# Editing a minibinder against a hydroxymyristoyl-ACP dehydratase

The surface covered by the binder, on hydroxymyristoyl-ACP dehydratase from Aeromonadaceae, comprised one face of a helix, a neighboring loop rich in aromatic residues, and the exposed edge of a β-strand. All structures and effects on binding described here were computed, and none has been tested by experiment.

Target sequence: MDSSLLPALLARQATSDCVQLLLHLNADLPWFAGHFPGAPLLPGVAQLQLAIHFARAENLLAGEFQGMDQLKFQHPLRPDDRCWLVLCAHGYGQLRFEYRLGSAEDIEALPIASSGRVKLS

Starting binder, 63 residues: MIEFKNYSDEMRKVIYIIYRKKTGEDITLKEFYEKAEKKFHELAPYFAGIDSEELDVSLSEVQ

Here is the predicted structure of the unmutated complex.
């Protein structure tokens, strides 16, 4: 993926089977152009592509991509937002992702903007 | 401006399946790709704000 499409990575931490990435969604990211005049947001499918990109960079995707399920988009992500991307490996070739609104270190207390599961074979 | 080609091969298939689920349109993968390559900005609203309902996307659904 073109590096100009990537948000700024402000912090990275790892726990047992999870990686947590603090992202700054620069207002100049191409994802915001044209989506939508007066109310720019990070498209849901862009959130999916970014989650897969970072999961691959962290070597969390084992096997062949089969799809995604349990996809929920509950709150918009907007220009210059900060969010935690939480990537957790579920055994047997599955990965769960969450976008959590805000930059607080108590990630579990942050509201979930979006979530889903990547299915692998 | 983001175009359809800026998505990965697997994500373009995910986009196709989401489009079919949101619209109910009986369209093949090939027809969708031709449409999306020319008119992605007209299709973008289907992919920008996904509502509160849960979505499931399986690549076995590609036609």
């Amino acid at each position: 993926m073109d590096s100009s499409l990537l948000p700024a990575l402000l912090a990275r931490q790892a726990t047992s089977d999870c990686v947590q990435l603090l992202l700054h969604l620069n207002a100049d990211l191409p994802w915001f152009a044209g989506h939508f005049p007066g109310a720019p947001l990070l498209p849901g499918v862009a959130q999916l592509q970014l989650a897969i990109h970072f999961a691959r960079a962290e070597n969390l995707l084992a096997g062949e991509f089969q799809g995604m399920d349990q996809l929920k988009f509950q709150h918009p992500l907007r220009p210059d937002d900060r969010c935690w991307l939480v990537l957790c490996a579920h055994g047997y070739g599955q990965l769960r992702f969450e976008y959590r609104l805000g930059s607080a270190e108590d990630i579990e207390a942050l509201p979930i903007a979006s979530s889903g599961r990547v299915k692998l074979s | 401006m983001i175009e359809f080609k800026n998505y990965s091969d697997e994500m373009r298939k995910v986009i196709y399946i989401i489009y079919r689920k949101k619209t109910g349109e009986d369209i093949t993968l090939k027809e969708f790709y031709e449409k999306a390559e020319k008119k992605f900005h007209e299709l973008a609203p289907y992919f920008a704000g996904i509502d509160s309902e849960e979505l499931d996307v399986s690549l076995s659904e590609v036609q």

In the starting model, the binder's N-terminal loop and first helix lay against target W31, V45, L48, Q49 and F65. Its second helix reached target H35 and F36, and its short strand paired with the target backbone at M68, Q70 and L71. Each candidate carried edits to the current lead, initially the starting binder, and was compared with it.

## 1. Candidate M11I

The affinity of M11I was estimated to be higher than that of the starting binder, and it became the current lead. Like methionine, isoleucine in this first-helix position packed against target L48 and Q49. Binder V14 gained contact with target M68, while binder N6 lost a backbone hydrogen bond to target Q49. The stiffer, branched side chain may have filled the site with less loss of flexibility.

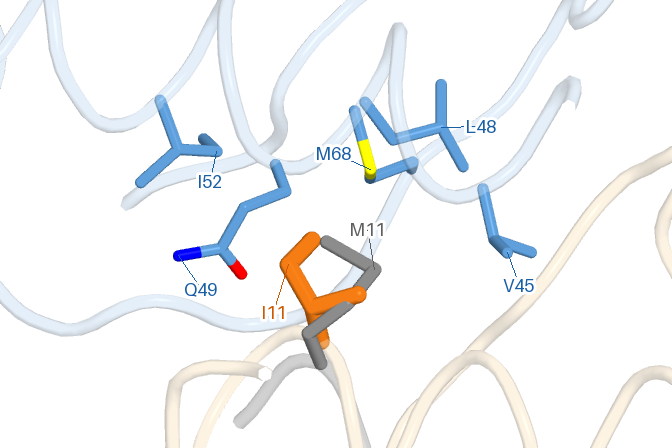
M11I beside target L48, Q49 and I52, with the old side chain gray, the new one orange and target residues blue. These views use one predicted model apiece and draw its polar contacts as dashes; a bond that most other predictions lack is treated as absent in the text.

## 2. Candidate Y7H/S58Q

Y7H/S58Q was predicted to bind more loosely than the current lead. In the binder's N-terminal loop, tyrosine had spanned target W31, V45 and Q49, whereas histidine reached only W31. Binder Q58, in the strand, added a hydrogen bond to target K119. The smaller ring's lost packing may have outweighed that bond, although the edits were not separated.

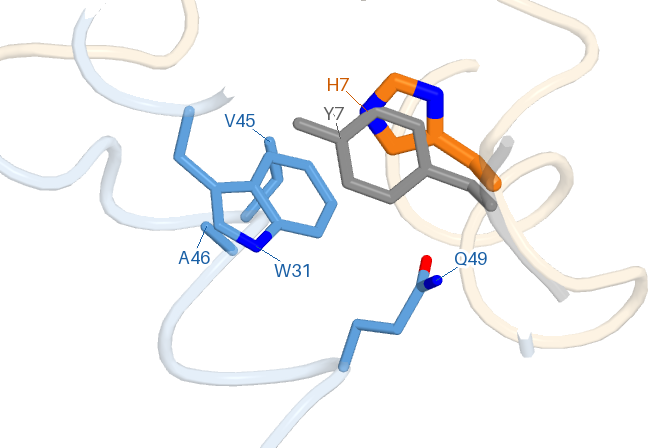
Y7H with target W31, V45, A46 and Q49.

## 3. Candidate V14T/V57L

Under V14T/V57L, modelled affinity fell. Valine in the first helix had packed against target F65 and M68, but the more polar threonine only grazed L48 and F65. Binder L57 kept its strand pairing and added contact with target L71. Backbone hydrogen bonds from binder F47 and A48 to target G44 disappeared, suggesting a disturbance beyond the edited sites.

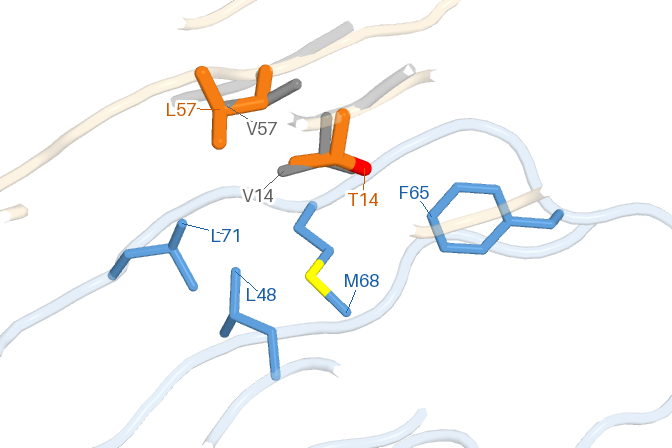
V14T and V57L with target L48, F65, M68 and L71.

## 4. Candidate I11P

Next came I11P, for which predicted affinity was lowered relative to the current lead. Proline touched target Q49 and I52 but no longer L48, and the binder again lost its backbone bonds to target G44. Proline lacks an amide hydrogen and restricts the backbone, so it may have shifted the first helix as well as filling the site less well.

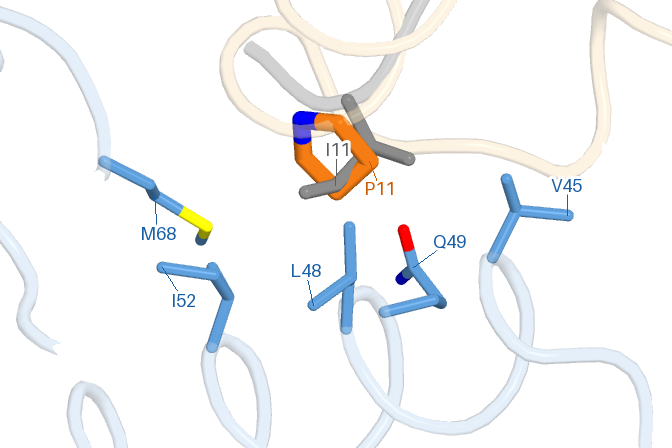
I11P with target V45, L48, Q49 and I52.

## 5. Candidate E53Q/L59I

In silico, E53Q/L59I reduced affinity. Binder residue 53, in the loop before the strand, only brushed target L71 in either form. Binder I59 retained leucine's packing on target F65 and Q66 and its backbone bond to Q66. The contacts did not explain the decline.

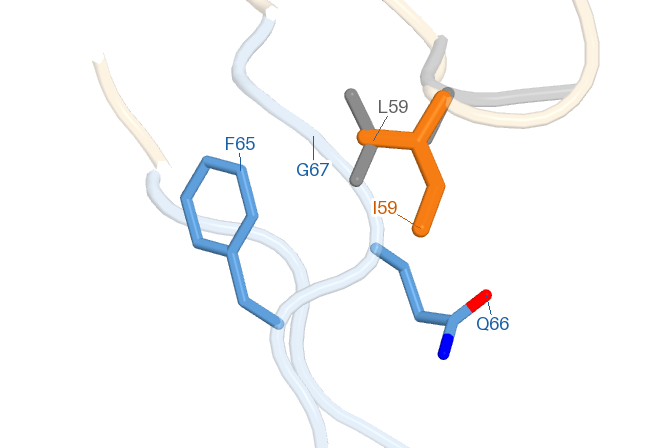
L59I with target F65, Q66 and G67.

## 6. Candidate I11S

The estimated affinity of I11S was below that of the current lead. Serine formed a hydrogen bond to target Q49 but gave up L48, and binder V14 lost contact with target M68. A small polar group appeared to be a poor substitute for hydrocarbon bulk here.

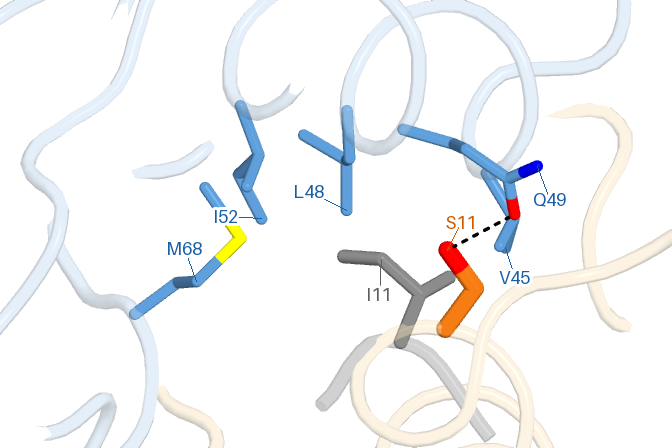
I11S with target L48, Q49, I52 and M68.

## 7. Candidate E54D

E54D was computed to be a looser binder than the current lead. Glutamate, just before the binder's strand, had packed along target Q70 and K72. Aspartate kept the K72 contact and bonded to the Q70 backbone, while binder D56 lost its own bond to that backbone and gained a salt bridge to target K119. With charge unchanged, the shorter reach was a plausible cause.

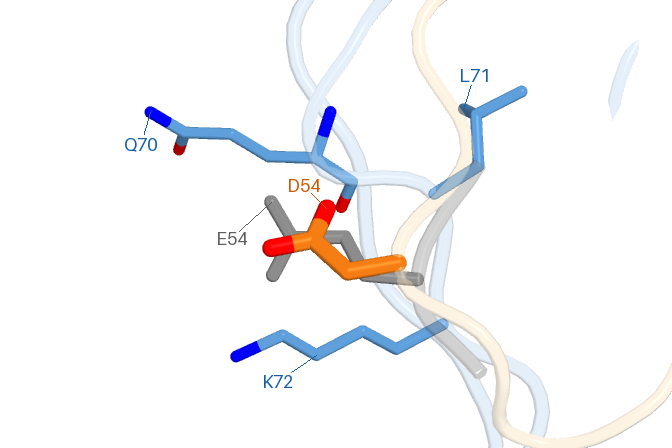
E54D with target Q70, L71 and K72.

## 8. Candidate A44S/I50V

Under A44S/I50V, predicted affinity stayed about the same, and the current lead was retained. Binder residue 44, in the second helix, only skimmed target H35 before and after. In the following loop, binder V50 kept isoleucine's contact with target P76 and added H75. Both positions seemed tolerant of these modest changes.

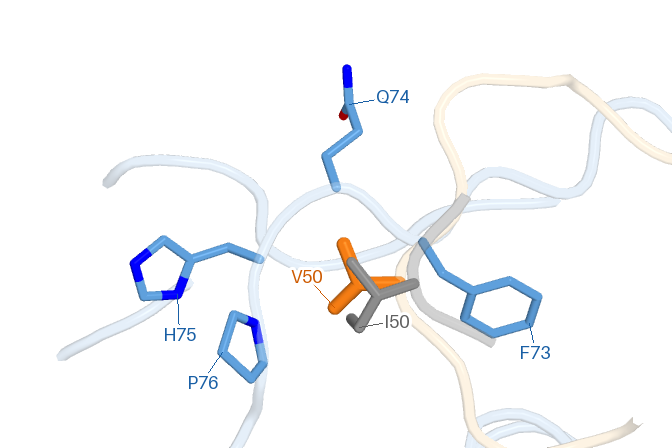
I50V with target F73, Q74, H75 and P76.

## 9. Candidate I50D/D56N

For I50D/D56N, modelled affinity was raised, and both edits joined M11I in the current lead. Binder D56 had placed a negative charge close to target D69. Asparagine removed that charge while preserving the packing on D69 and the hydrogen bond to the target Q70 backbone. Binder D50 gave up target P76 and made no stable contact. Relief of repulsion was the likeliest explanation, though neither edit was tried alone.

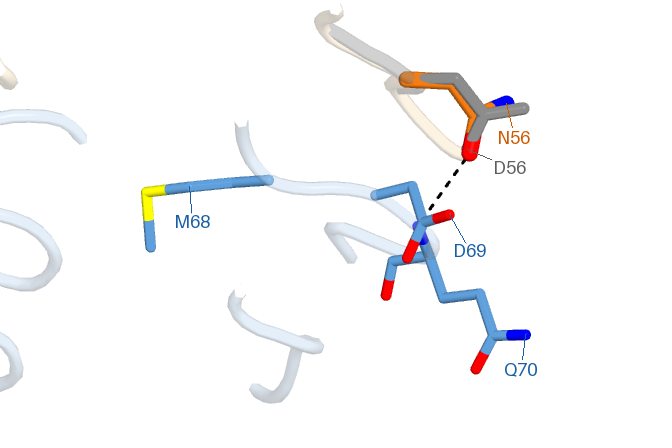
D56N with target M68, D69 and Q70.

## 10. Candidate S8L/V14I

In silico, S8L/V14I weakened binding greatly, and the binder could not be placed reliably on the target. Previously, binder S8 had bonded to target Q49 through both backbone and side chain, and binder V14 had packed on target F65 and M68. Leucine cannot supply the side-chain bond and isoleucine adds bulk, but no dependable structure was available to assess either effect.

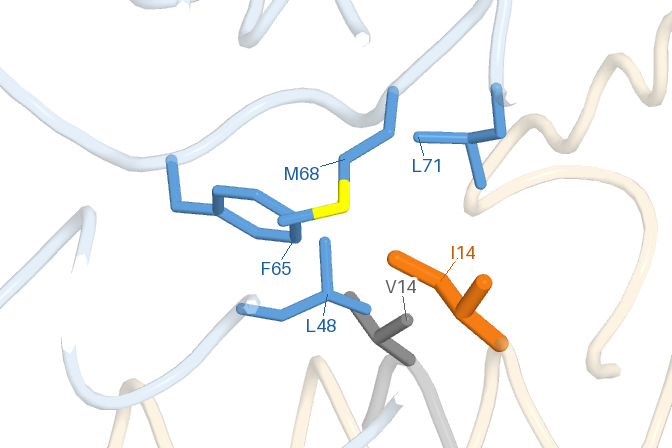
V14I with target L48, F65, M68 and L71.

## 11. Candidate S8D/E54L

The affinity of S8D/E54L was estimated to be lower than that of the current lead. Binder D8 kept the backbone bond to target Q49 but lost serine's side-chain bond. Binder L54 still packed on target Q70 and K72, yet could not form the salt bridge that glutamate made with K72 in this lead. Either polar loss could have contributed.

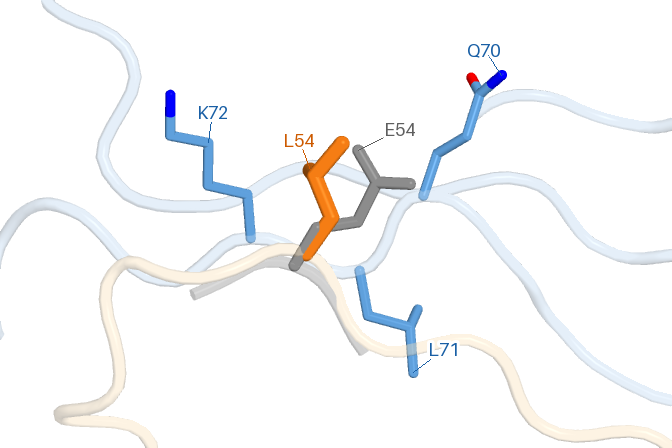
E54L with target Q70, L71 and K72.

## 12. Candidate I11N/P45L

I11N/P45L was predicted to bind far more loosely than the current lead. Binder N11 formed hydrogen bonds to target Q49 and the V45 backbone but lost L48. In the second helix, binder L45 touched target F36 as proline had, while nearby binder F47 lost its backbone bond to target V45. The change at position 11 echoed I11S, although P45L may have shared responsibility.

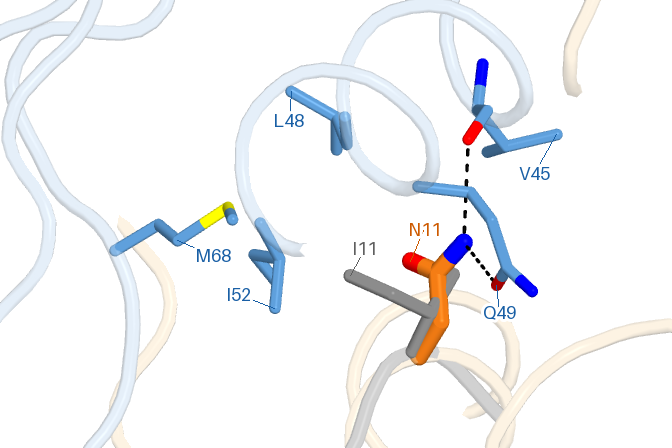
I11N with target V45, L48, Q49 and I52.

## 13. Candidate N6D/F40Y

Under N6D/F40Y, computed affinity rose, and both edits were carried into the current lead. Binder N6 had only brushed target L5 and Q49, whereas D6 made a backbone hydrogen bond to Q49. In the second helix, binder F40 had no consistent contact, but tyrosine, with its added hydroxyl, both packed against and bonded to target H35. Binder I2, I11 and A44 also gained contacts with target H35, I52 and F36, respectively. The pair appeared to seat the binder more closely, and their contributions were not separable.

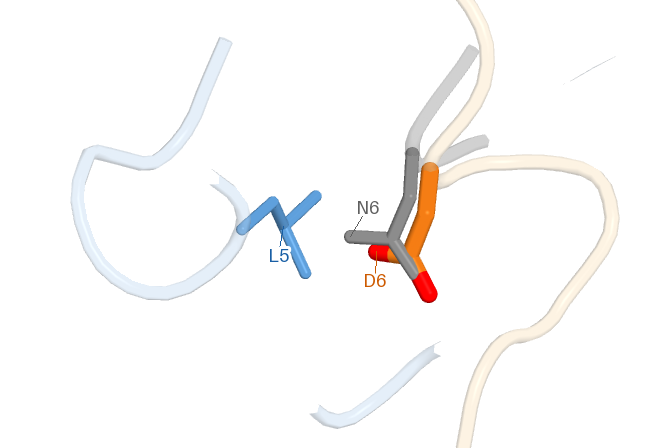
N6D with target L5.

## 14. Candidate Y7E

With Y7E, predicted affinity was lowered sharply relative to the current lead. Glutamate kept contact with target W31 but lost V45 and Q49, and neighboring binder S8 lost both hydrogen bonds to Q49. This single edit suggested that the tyrosine ring both covered a largely nonpolar patch and positioned the loop around it.

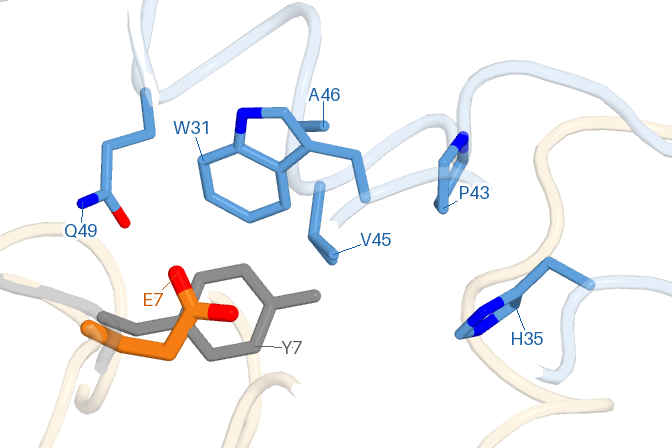
Y7E with target W31, H35, V45 and Q49.

## 15. Candidate S8D/L59A

In silico, S8D/L59A lowered affinity. Aspartate again lacked serine's side-chain bond to target Q49. Just past the binder's strand, A59 kept its backbone bond to target Q66 but no longer reached F65. Binder Y7 and I11 also lost contact with target Q49 and I52, respectively, so several small losses may have added up.

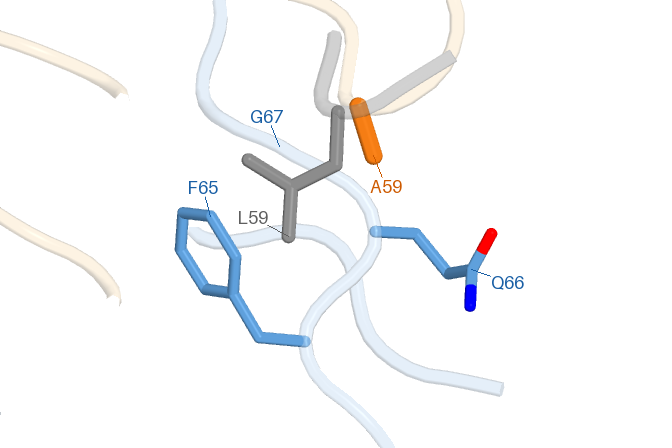
L59A with target F65, Q66 and G67.

## 16. Candidate D6E

The affinity estimated for D6E fell short of the current lead's. The longer glutamate packed on target L5, and the backbone bond to target Q49 was lost. Binder I2 and Y40 also parted from target H35, suggesting that side-chain length in this loop influenced contacts some distance away.

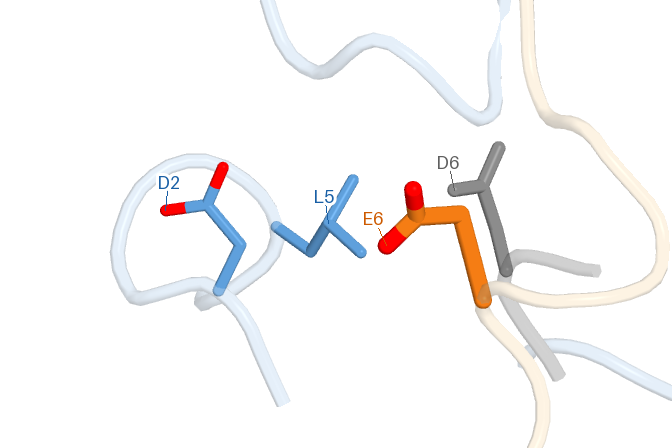
D6E with target D2 and L5.

## 17. Candidate Y7L/V14I

Y7L/V14I was modelled as a much looser binder than the current lead. Binder L7 retained target W31 and V45 but lost Q49. Hydrogen bonds from binder S8 to target Q49 and from binder Y40 to target H35 were also lost, although binder I14 extended its packing from target F65 to G67 and M68. Hydrophobicity alone seemed insufficient at position 7, but V14I, present in another large predicted decline, could not be excluded.

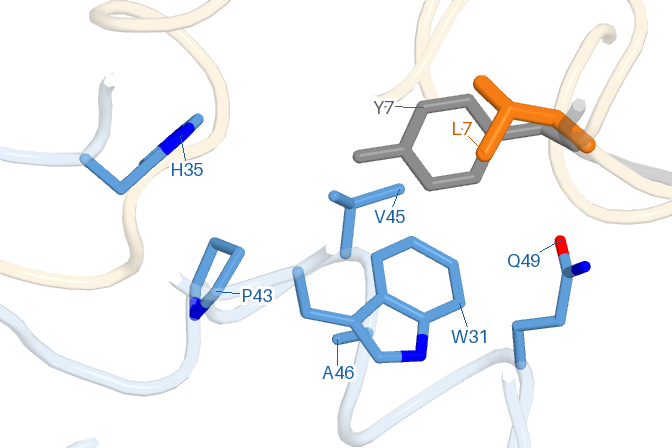
Y7L with target W31, H35, V45 and Q49.

## 18. Candidate I11T/Y40T

Under I11T/Y40T, predicted affinity dropped steeply. Binder T11 touched target V45 and bonded to Q49 but gave up L48 and I52. Binder T40 made no lasting contact, forfeiting tyrosine's packing and hydrogen bond at target H35. Two separate parts of the interface lost bulk together, and either could have driven the result.

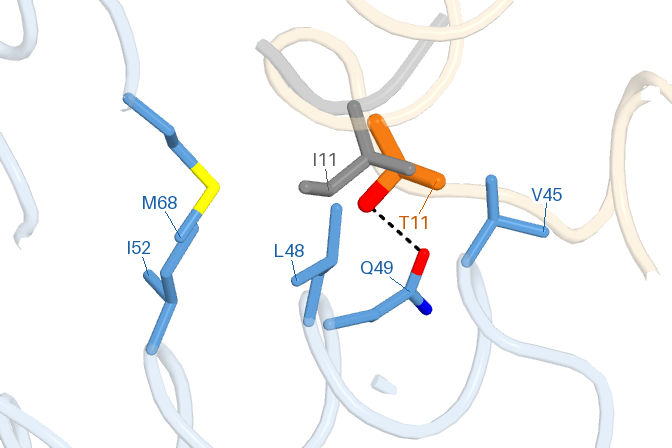
I11T with target V45, L48, Q49 and I52.

## Final design and the target's preferences

The best design was candidate 13, carrying N6D/M11I/F40Y/I50D/D56N. It was predicted to bind far better than the starting binder, and its interface was modelled with confidence.

Final sequence: MIEFKDYSDEIRKVIYIIYRKKTGEDITLKEFYEKAEKKYHELAPYFAGDDSEELNVSLSEVQ

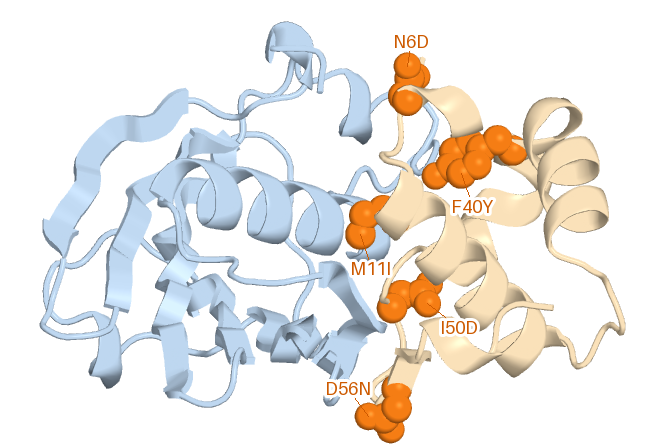
The final complex, with the target pale blue, the binder pale orange and side chains that differ from the start shown as orange spheres.

The predictions favored nonpolar bulk against the target helix. Isoleucine was preferred at binder position 11, against target L48, Q49 and I52, and tyrosine at position 7, spanning target W31, V45 and Q49. Valine remained the choice at binder position 14 and leucine at 59, both against target F65, though their alternatives were tried only alongside other edits.

Around this core, the models favored specific polar partners: binder D6 and S8 for target Q49, binder Y40 for target H35, the long acidic E54 for target K72, and neutral N56 beside target D69. The support for S8, Y40 and N56 came from paired edits. The final model also retained the salt bridge from binder E10 to target R56, backbone bonds from binder F47 and A48 near target G44, and the pairing along the target's strand edge.

The predictions argued against proline or small polar residues at binder position 11, replacing the tyrosine at 7, lengthening residue 6, shortening residue 54 and, more tentatively, placing negative charge beside target D69. Candidates that traded packing on target L48 for a hydrogen bond to Q49 were consistently predicted to bind less well.